# Editing a minibinder against a DUF4325 protein

The target is a DUF4325 domain-containing protein from Mesorhizobium sp. B2-3-4.

Target sequence: MQEKTMIQFAEFTRFPGAGLREQGGYSGQQFREDILTPALRTAKETGSLVVVNLDGTMGLSTAFSREAFGGLVSRDGFTSAELKALLVIEGEDPSSSVFIKEAWEYIASAKPAAVH

Starting binder: MSKLEKFILTDKIGKNDLKELIRLAREYSKEHGAPAFGFYHLDEYEKAVNEGDEQAINALRMIALENKEKILAAQ

Co-folded model of the target and the binder:
């Protein structure tokens, strides 16, 4: 039985817009650095999952999604393969499937952090 | 080019322009049978903008800016 860390995204913001911290509060960078990456590192150490639930969220801008999810690979050193094993993004709203697909596309297309 | 796209390409989308943006996004969605350019949940955005919610205002402006950049890059 695998333990899960549940992140209710709407508790962070209902209106994700800014990507970088400089672009505004409640940014994708802030979400990634303060919430998502710490949870994923713990999940990696404990063999558990991080589940991000999008219900109650009105949408994800491309800037936000790129920084929050693409940044896991490009900034924080995760691989796409690791994230498939550690991260679940879910939501029951019909629009959630679009945002989930976009998040995984950013993860898949992100340039890995410098390995050297 | 749609009315929504022409509006997005203007140099300035201020807080007072967001109601027009929302109106045009709804019009586009009706014409195309699908949400326009990442503008989902427009009723909730409109309510939040009317209440002065700065997160909603910022989010709509970021979405519009991203779409402006995409439209310009496609030309």
């Amino acid at each position: 039985m695998q333990e899960k860390t549940m992140i209710q995204f709407a508790e962070f913001t209902r209106f994700p817009g800014a990507g970088l911290r400089e672009q505004g509060g409640y940014s994708g960078q802030q979400f990634r650095e303060d919430i998502l990456t710490p949870a994923l590192r713990t999940a990696k150490e404990t063999g558990s999952l991080v589940v991000v639930n999008l219900d109650g969220t009105m949408g994800l801008s491309t800037a936000f999604s790129r920084e929050a999810f693409g940044g896991l690979v490009s900034r924080d050193g995760f691989t796409s393969a690791e994230l498939k094993a550690l991260l679940v993004i879910e939501g029951e709203d019909p629009s959630s499937s679009v945002f989930i697909k976009e998040a995984w596309e950013y993860i898949a297309s992100a340039k890995p952090a410098a390995v050297h | 080019m749609s009315k929504l796209e022409k509006f997005i390409l203007t140099d300035k989308i201020g807080k007072n322009d967001l109601k027009e943006l929302i109106r045009l996004a709804r019009e586009y969605s009706k014409e195309h049978g699908a949400p326009a350019f990442g503008f989902y949940h427009l009723d909730e955005y409109e309510k939040a903008v009317n209440e002065g919610d700065e997160q909603a205002i910022n989010a709509l402006r970021m979405i519009a800016l991203e779409n402006k950049e995409k439209i310009l890059a496609a030309q």

Nothing here is measured: every structure and outcome is a computed prediction.

## Variant 1

True or false: editing binder His41 to Ile would outperform the incumbent, the best design so far. False, it is predicted to underperform. In helix 3, His41 rests against target Met58 and hydrogen-bonds to target Ser95. Isoleucine cannot make that bond, which may matter in this setting, but the variant has no reliable placement to inspect.

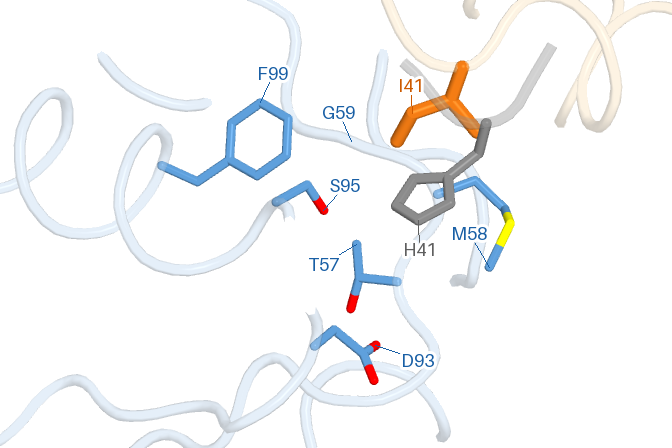
His41 to Ile near target Met58 and Ser95, with the old side chain gray, the new orange and target residues blue. In every panel, a dashed line is a polar contact in that particular model; the description keeps to bonds found in a majority of the models.

## Variant 2

True or false: Ala56 to Leu with Asn58 to Tyr would cost binding. True, predicted binding falls. In binder helix 4, Ala56 meets target Phe15, while Asn58 grazes target Ala18 and Gln23. The larger replacements may crowd these loop residues, though their positions are uncertain.

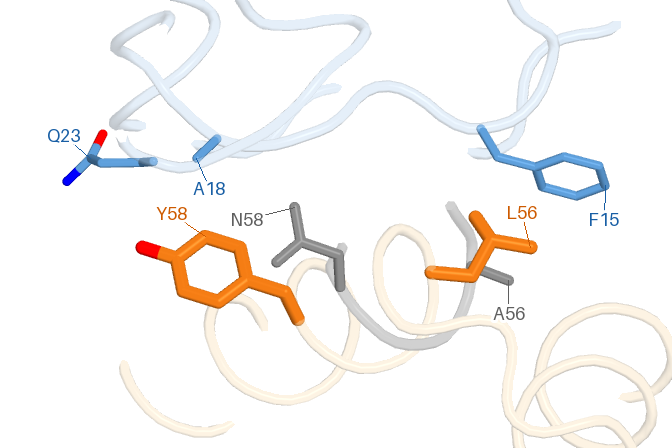
Ala56 to Leu and Asn58 to Tyr near target Phe15, Ala18 and Gln23.

## Variant 3

Gain, loss or no change from Gly38 to Lys? A predicted gain, making this the incumbent. The helix 3 glycine has no lasting target contact. Lysine reaches across to form a salt bridge with the target's Glu102, lie against its Phe99, and hydrogen-bond to its Thr62 and Leu60 backbone. This apparently outweighs binder Glu66 losing a bond to the target's Ala63 backbone.

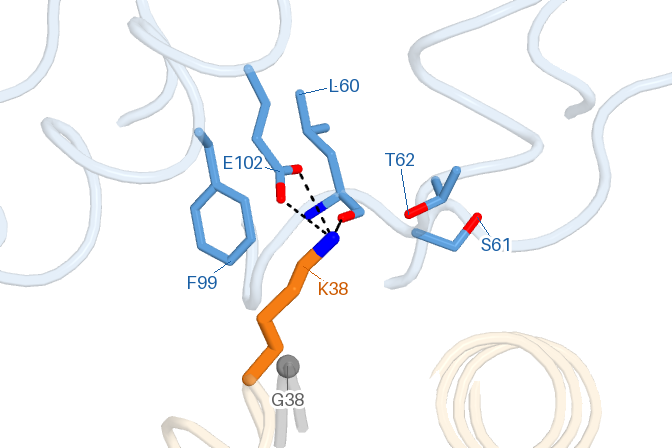
Gly38 to Lys near target Leu60, Thr62, Phe99 and Glu102.

## Variant 4

Does combining Lys38 to Ser, Gln55 to Lys and Ala59 to Glu weaken binding, as my colleague thinks? Yes, predicted binding drops sharply. Serine probably lacks lysine's reach, Gln55's hydrogen bond to target Thr13 is at risk, and Ala59's place against target Phe15 seems ill suited to a charge. With no dependable pose, these remain suspicions.

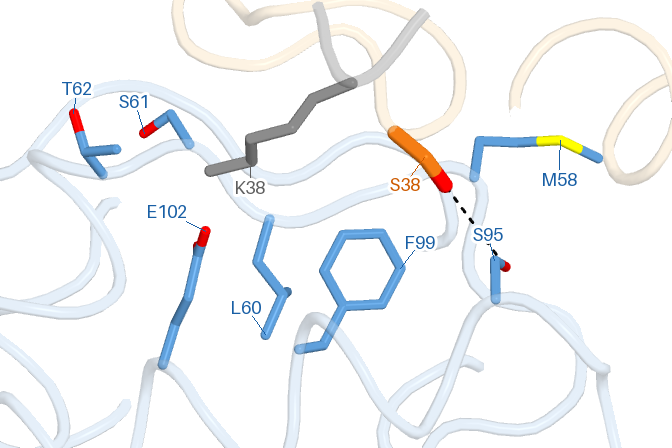
Lys38 to Ser near target Thr62, Phe99 and Glu102.

## Variant 5

Which binds more strongly, Glu66 to His or the incumbent? The incumbent, by prediction. From helix 4, Glu66 hydrogen-bonds to both the backbone and side chain of target Thr62. A shorter, stiffer histidine may miss that geometry, but the variant cannot be placed securely.

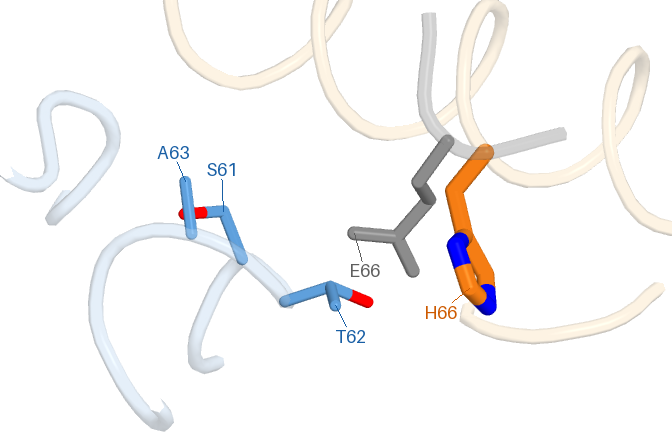
Glu66 to His near target Ser61, Thr62 and Ala63.

## Variant 6

True or false: Ala56 to Phe with Met62 to Tyr would beat the incumbent. False, predicted binding is far weaker. The original residues fit against target Phe15 and Gly17, respectively. Two aromatic rings may be too bulky beside that loop, although no trustworthy pose shows a clash.

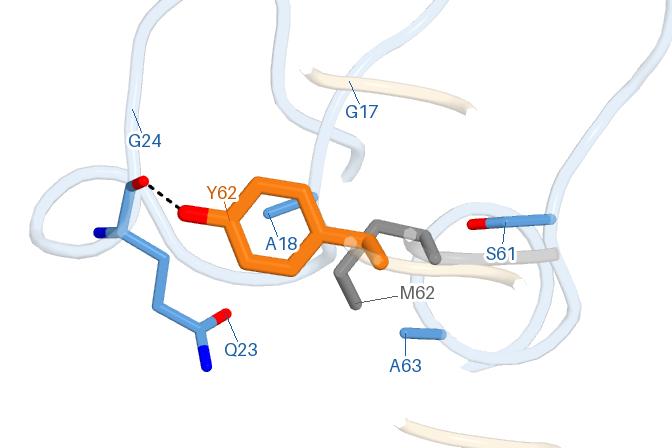
Met62 to Tyr near target Gly17, Ala18 and Gln23.

## Variant 7

True or false: Lys38 to Asn, Gln55 to Met and Met62 to Arg would cost binding. True, the predicted loss is large. The edits remove the charge that pairs with target Glu102 and the amide that bonds to target Thr13, and put a charge beside target Gly17. The binding geometry is unresolved, and any of them could be responsible.

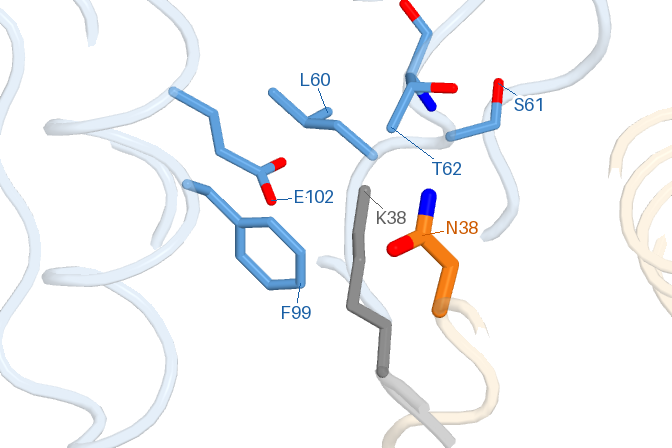
Lys38 to Asn near target Leu60, Thr62 and Glu102.

## Variant 8

Gain, loss or no change from Tyr40 to Lys? A predicted loss. This helix 3 tyrosine lies against Ser95 and Phe99 on a target helix. A flexible, charged chain probably covers that patch less well than a ring, though its placement is unclear.

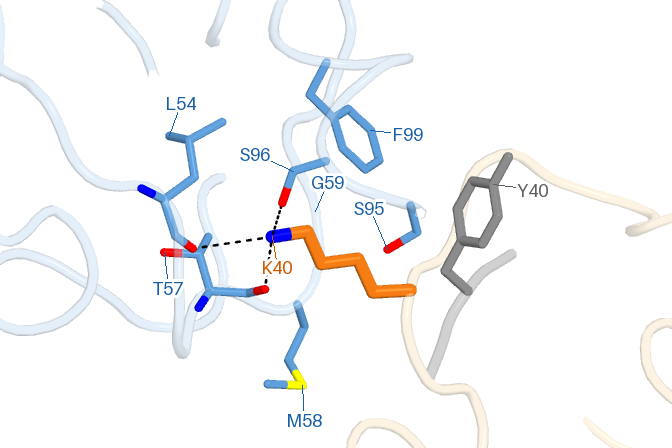
Tyr40 to Lys near target Met58, Ser95 and Phe99.

## Variant 9

Is my colleague right that Glu44 to Leu, Ile63 to Gln and Glu66 to Met together bind more poorly? Yes, far more poorly in the prediction. The new side chains cannot reproduce Glu44's salt bridge to target Arg14 or Glu66's bonds to target Thr62, and Ile63's contact with target Ser61 may change too. No firm pose emerges to separate these effects.

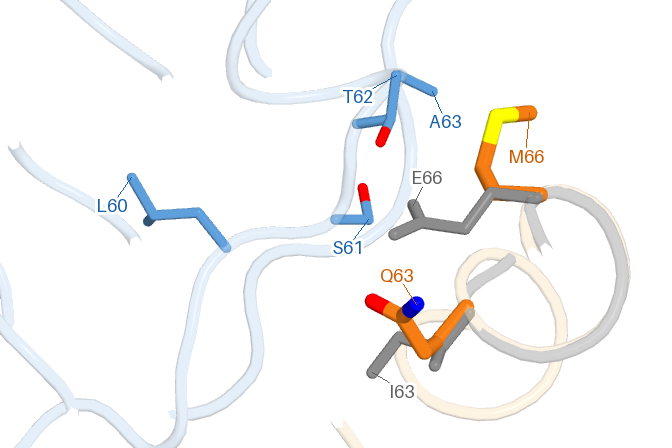
Glu66 to Met and Ile63 to Gln, laid onto the earlier pose, near target Ser61 and Thr62.

## Variant 10

Which binds more strongly, the incumbent or a variant with Ala48 to Leu, Ile63 to Gln and Glu66 to Leu? The incumbent, by a wide predicted margin. Leucine adds bulk where Ala48 meets target Phe15, and offers target Thr62 no polar partner at binder position 66. The pose is uncertain, and the glutamine may also contribute.

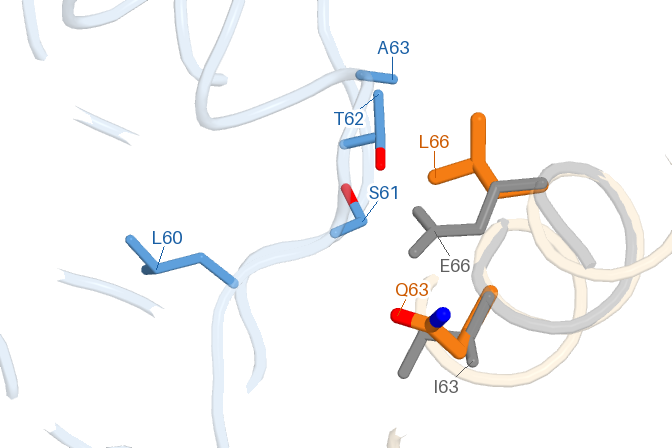
Glu66 to Leu and Ile63 to Gln, laid onto the earlier pose, near target Ser61, Thr62 and Ala63.

## Variant 11

True or false: Ala56 to Val, Asn58 to Asp and Glu66 to Trp would outperform the incumbent. False, predicted binding is much weaker, with no credible pose. Every enlargement of Ala56 so far accompanies a loss, suggesting little room beside target Phe15. Yet each comes with other edits, here a new charge near target Gln23 and a large ring by target Thr62.

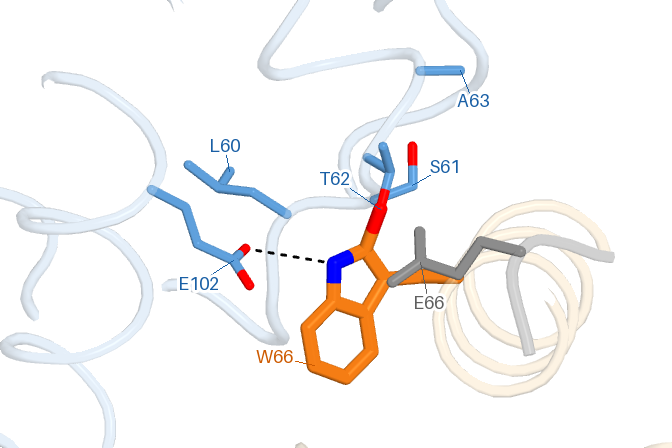
Glu66 to Trp near target Ser61, Thr62 and Ala63.

## Variant 12

True or false: Tyr40 to Lys with Ala74 to Ser would cost binding. True, a loss is predicted, again without a settled pose. Binder Ala74 has no persistent target contact, so removing the ring from target Ser95 and Phe99 is the likelier cause, as in variant 8.

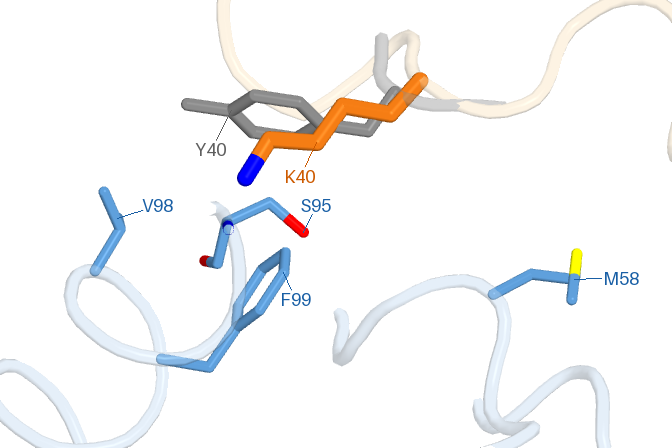
Tyr40 to Lys near target Ser95, Val98 and Phe99.

## Variant 13

Gain, loss or no change from Glu44 to Lys? A computed loss. Both side chains touch target Met58 from helix 3, but only glutamate forms a salt bridge with target Arg14. The negative charge therefore seems to matter.

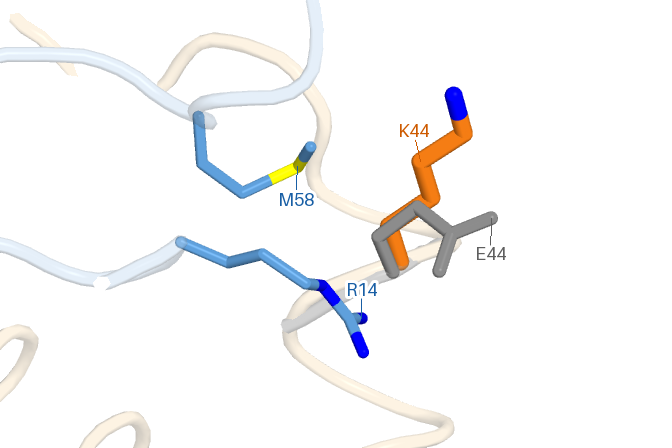
Glu44 to Lys near target Arg14 and Met58.

## Variant 14

Does Phe37 to Trp with Asn58 to Ala weaken binding, as my colleague expects? No, predicted binding improves, and both edits enter the incumbent. Tryptophan's larger ring reaches target Val98, whereas phenylalanine has no stable contact. Alanine gives up Asn58's faint contacts, and binder Gln55 leaves target Phe15. The added hydrophobic contact is a plausible explanation, but neither edit is tested alone.

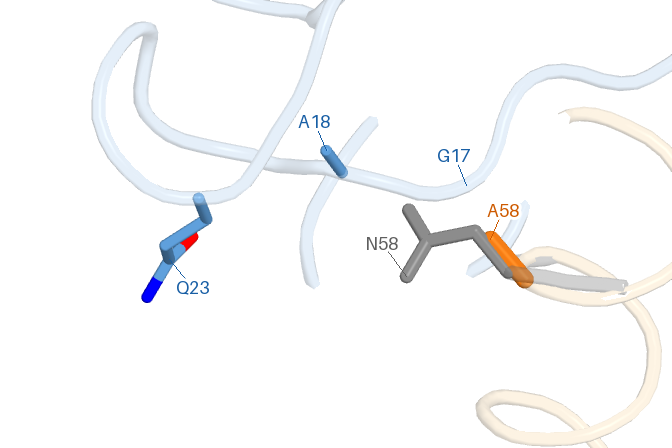
Asn58 to Ala near target Gly17, Ala18 and Gln23.

## Variant 15

Which binds more strongly, Glu66 to Gln or the incumbent? The incumbent, by far in the prediction. Glutamine removes a negative charge near target Glu102 and keeps the bond to the target's Thr62 backbone. However, the other bond to that threonine disappears, and binder Trp37 loses target Val98.

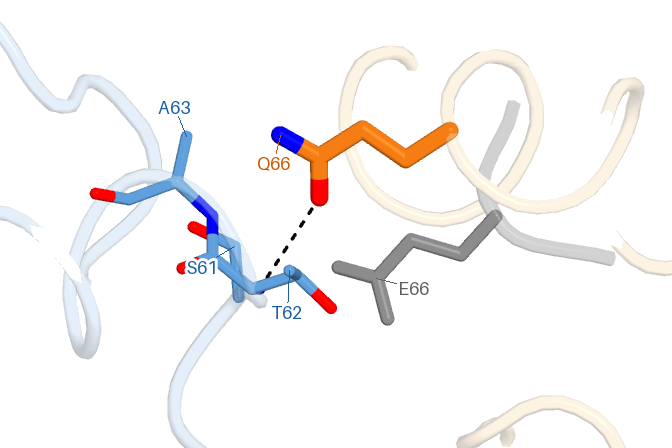
Glu66 to Gln near target Ser61, Thr62 and Ala63.

## Variant 16

True or false: Ala58 to His with Glu66 to Gln would beat the incumbent. False, it is predicted to fall far short. Histidine only brushes target Ala18 and Gln23. Glutamine now keeps both bonds to target Thr62, so a missing bond cannot explain both glutamine results. They do share the loss of binder Trp37's contact with target Val98, which may matter more.

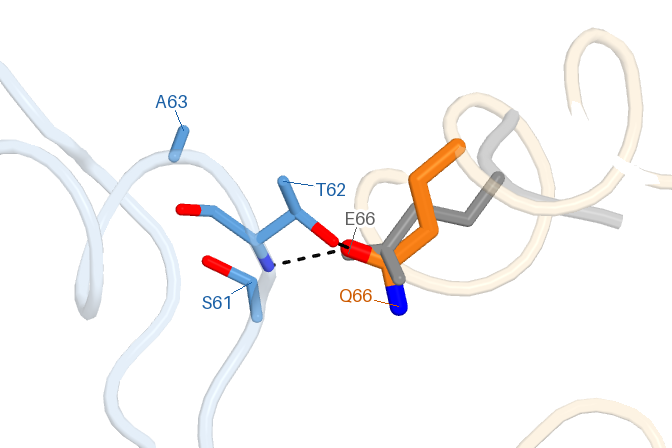
Glu66 to Gln beside target Ser61, Thr62 and Ala63.

## Variant 17

True or false: Ala48 to Tyr would cost binding. True, predicted binding falls steeply. This helix 3 alanine sits directly against target Phe15. The variant cannot be positioned reliably, but this lone edit suggests that the space suits a small side chain.

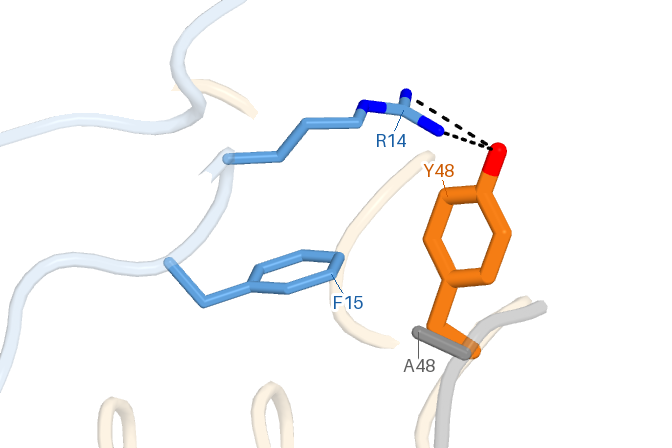
Ala48 to Tyr near target Arg14 and Phe15.

## Variant 18

Gain, loss or no change from His41 to Ile, Ala58 to His and Glu66 to Gln together? A large predicted gain, giving a new incumbent.

The binder shifts. Ile41 keeps contact with target Met58 but gives up histidine's bonds to target Asp93 and Ser95. His58 hydrogen-bonds to the target's Gln23 backbone. Gln66 leaves target Thr62, bonding instead to the target's Ser61 and Gly17 backbone. Binder Trp37 spreads onto target Pro94, Ser95 and Phe99, while binder Lys38 loses target Leu60, Thr62 and Phe99.

Only Ile41 distinguishes this from variant 16, yet it loses alone in variant 1, on an earlier background. Perhaps releasing histidine's bonds helps only when other residues can support the new pose.

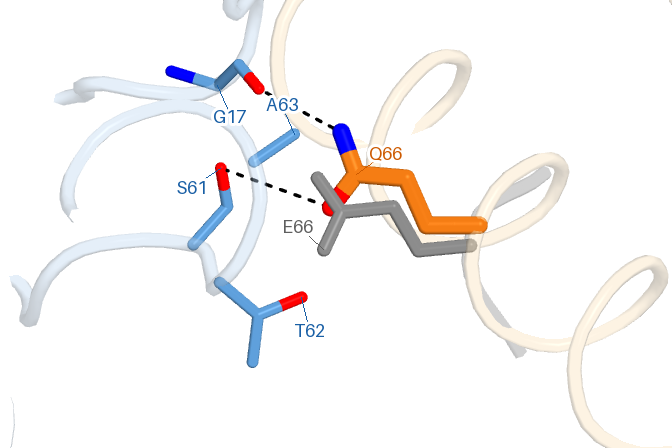
Glu66 to Gln, with the old binder laid onto the new pose, near target Gly17, Ser61 and Ala63.

## Variant 19

Is my colleague right that Ala25 to Ser with Tyr40 to Phe binds more poorly? Yes, predicted binding is far weaker. Position 25, in binder helix 2, stays clear of the target. Tyr40 rests on target Met58, which phenylalanine only skims. Binder Phe39 gains contacts with target Leu60, Thr62 and Val98, but binder Trp37 loses target Pro94, Ser95 and Val98. The tyrosine hydroxyl may help maintain the arrangement, though the contacts do not show how.

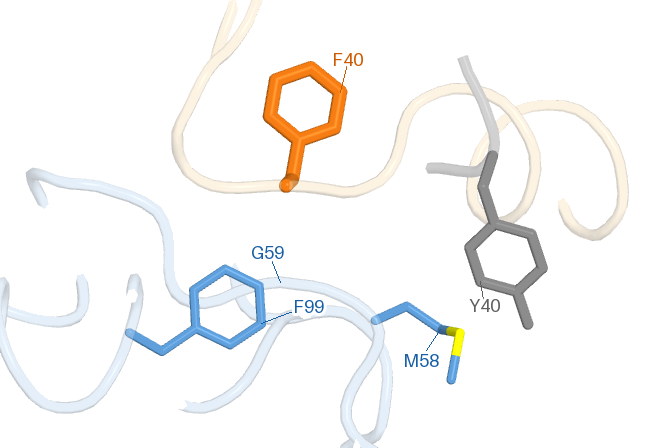
Tyr40 to Phe, with the old binder laid onto the new pose, near target Met58, Gly59 and Phe99.

## What the predictions favor

The best design is variant 18, with a confidently modelled interface and far stronger predicted binding than the start. It carries Phe37 to Trp, Gly38 to Lys, His41 to Ile, Asn58 to His and Glu66 to Gln.

Final binder: MSKLEKFILTDKIGKNDLKELIRLAREYSKEHGAPAWKFYILDEYEKAVNEGDEQAIHALRMIALQNKEKILAAQ

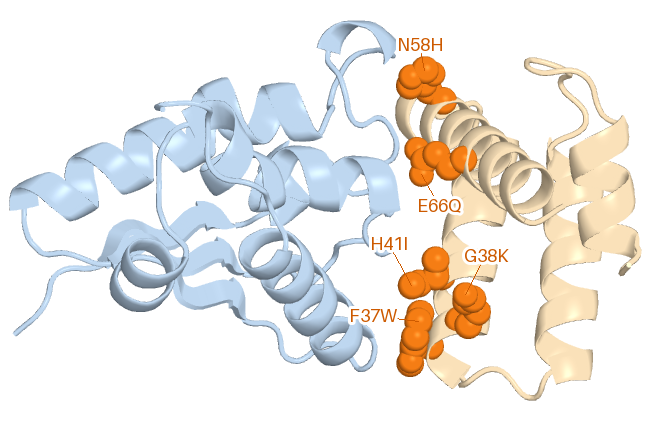
The final complex, with the target pale blue, the binder pale orange and side chains that differ from the start as orange spheres.

The predictions favor small binder residues at 48, 56 and 59, joining Tyr45 around target Phe15, with the clearest evidence at 48. They favor a broad aromatic at binder position 37, covering target Pro94, Ser95, Val98 and Phe99. Binder Tyr40, Ile41 and Tyr45 surround target Met58, and an acidic residue at binder position 44 pairs with target Arg14.

Along binder helix 4, Met62 covers target Gly17 and Ala18, while polar Gln55, His58 and Gln66 hydrogen-bond to target Thr13, Gln23, and Gly17 and Ser61, respectively. Lys38 helps in the earlier pose but is not a main contact in the final one.

The predictions argue against bulk beside target Phe15, a positive charge facing target Arg14, and replacing binder Tyr40. They also discourage taking Ile41 or Gln66 separately, since each is favored only in the full combination with His58.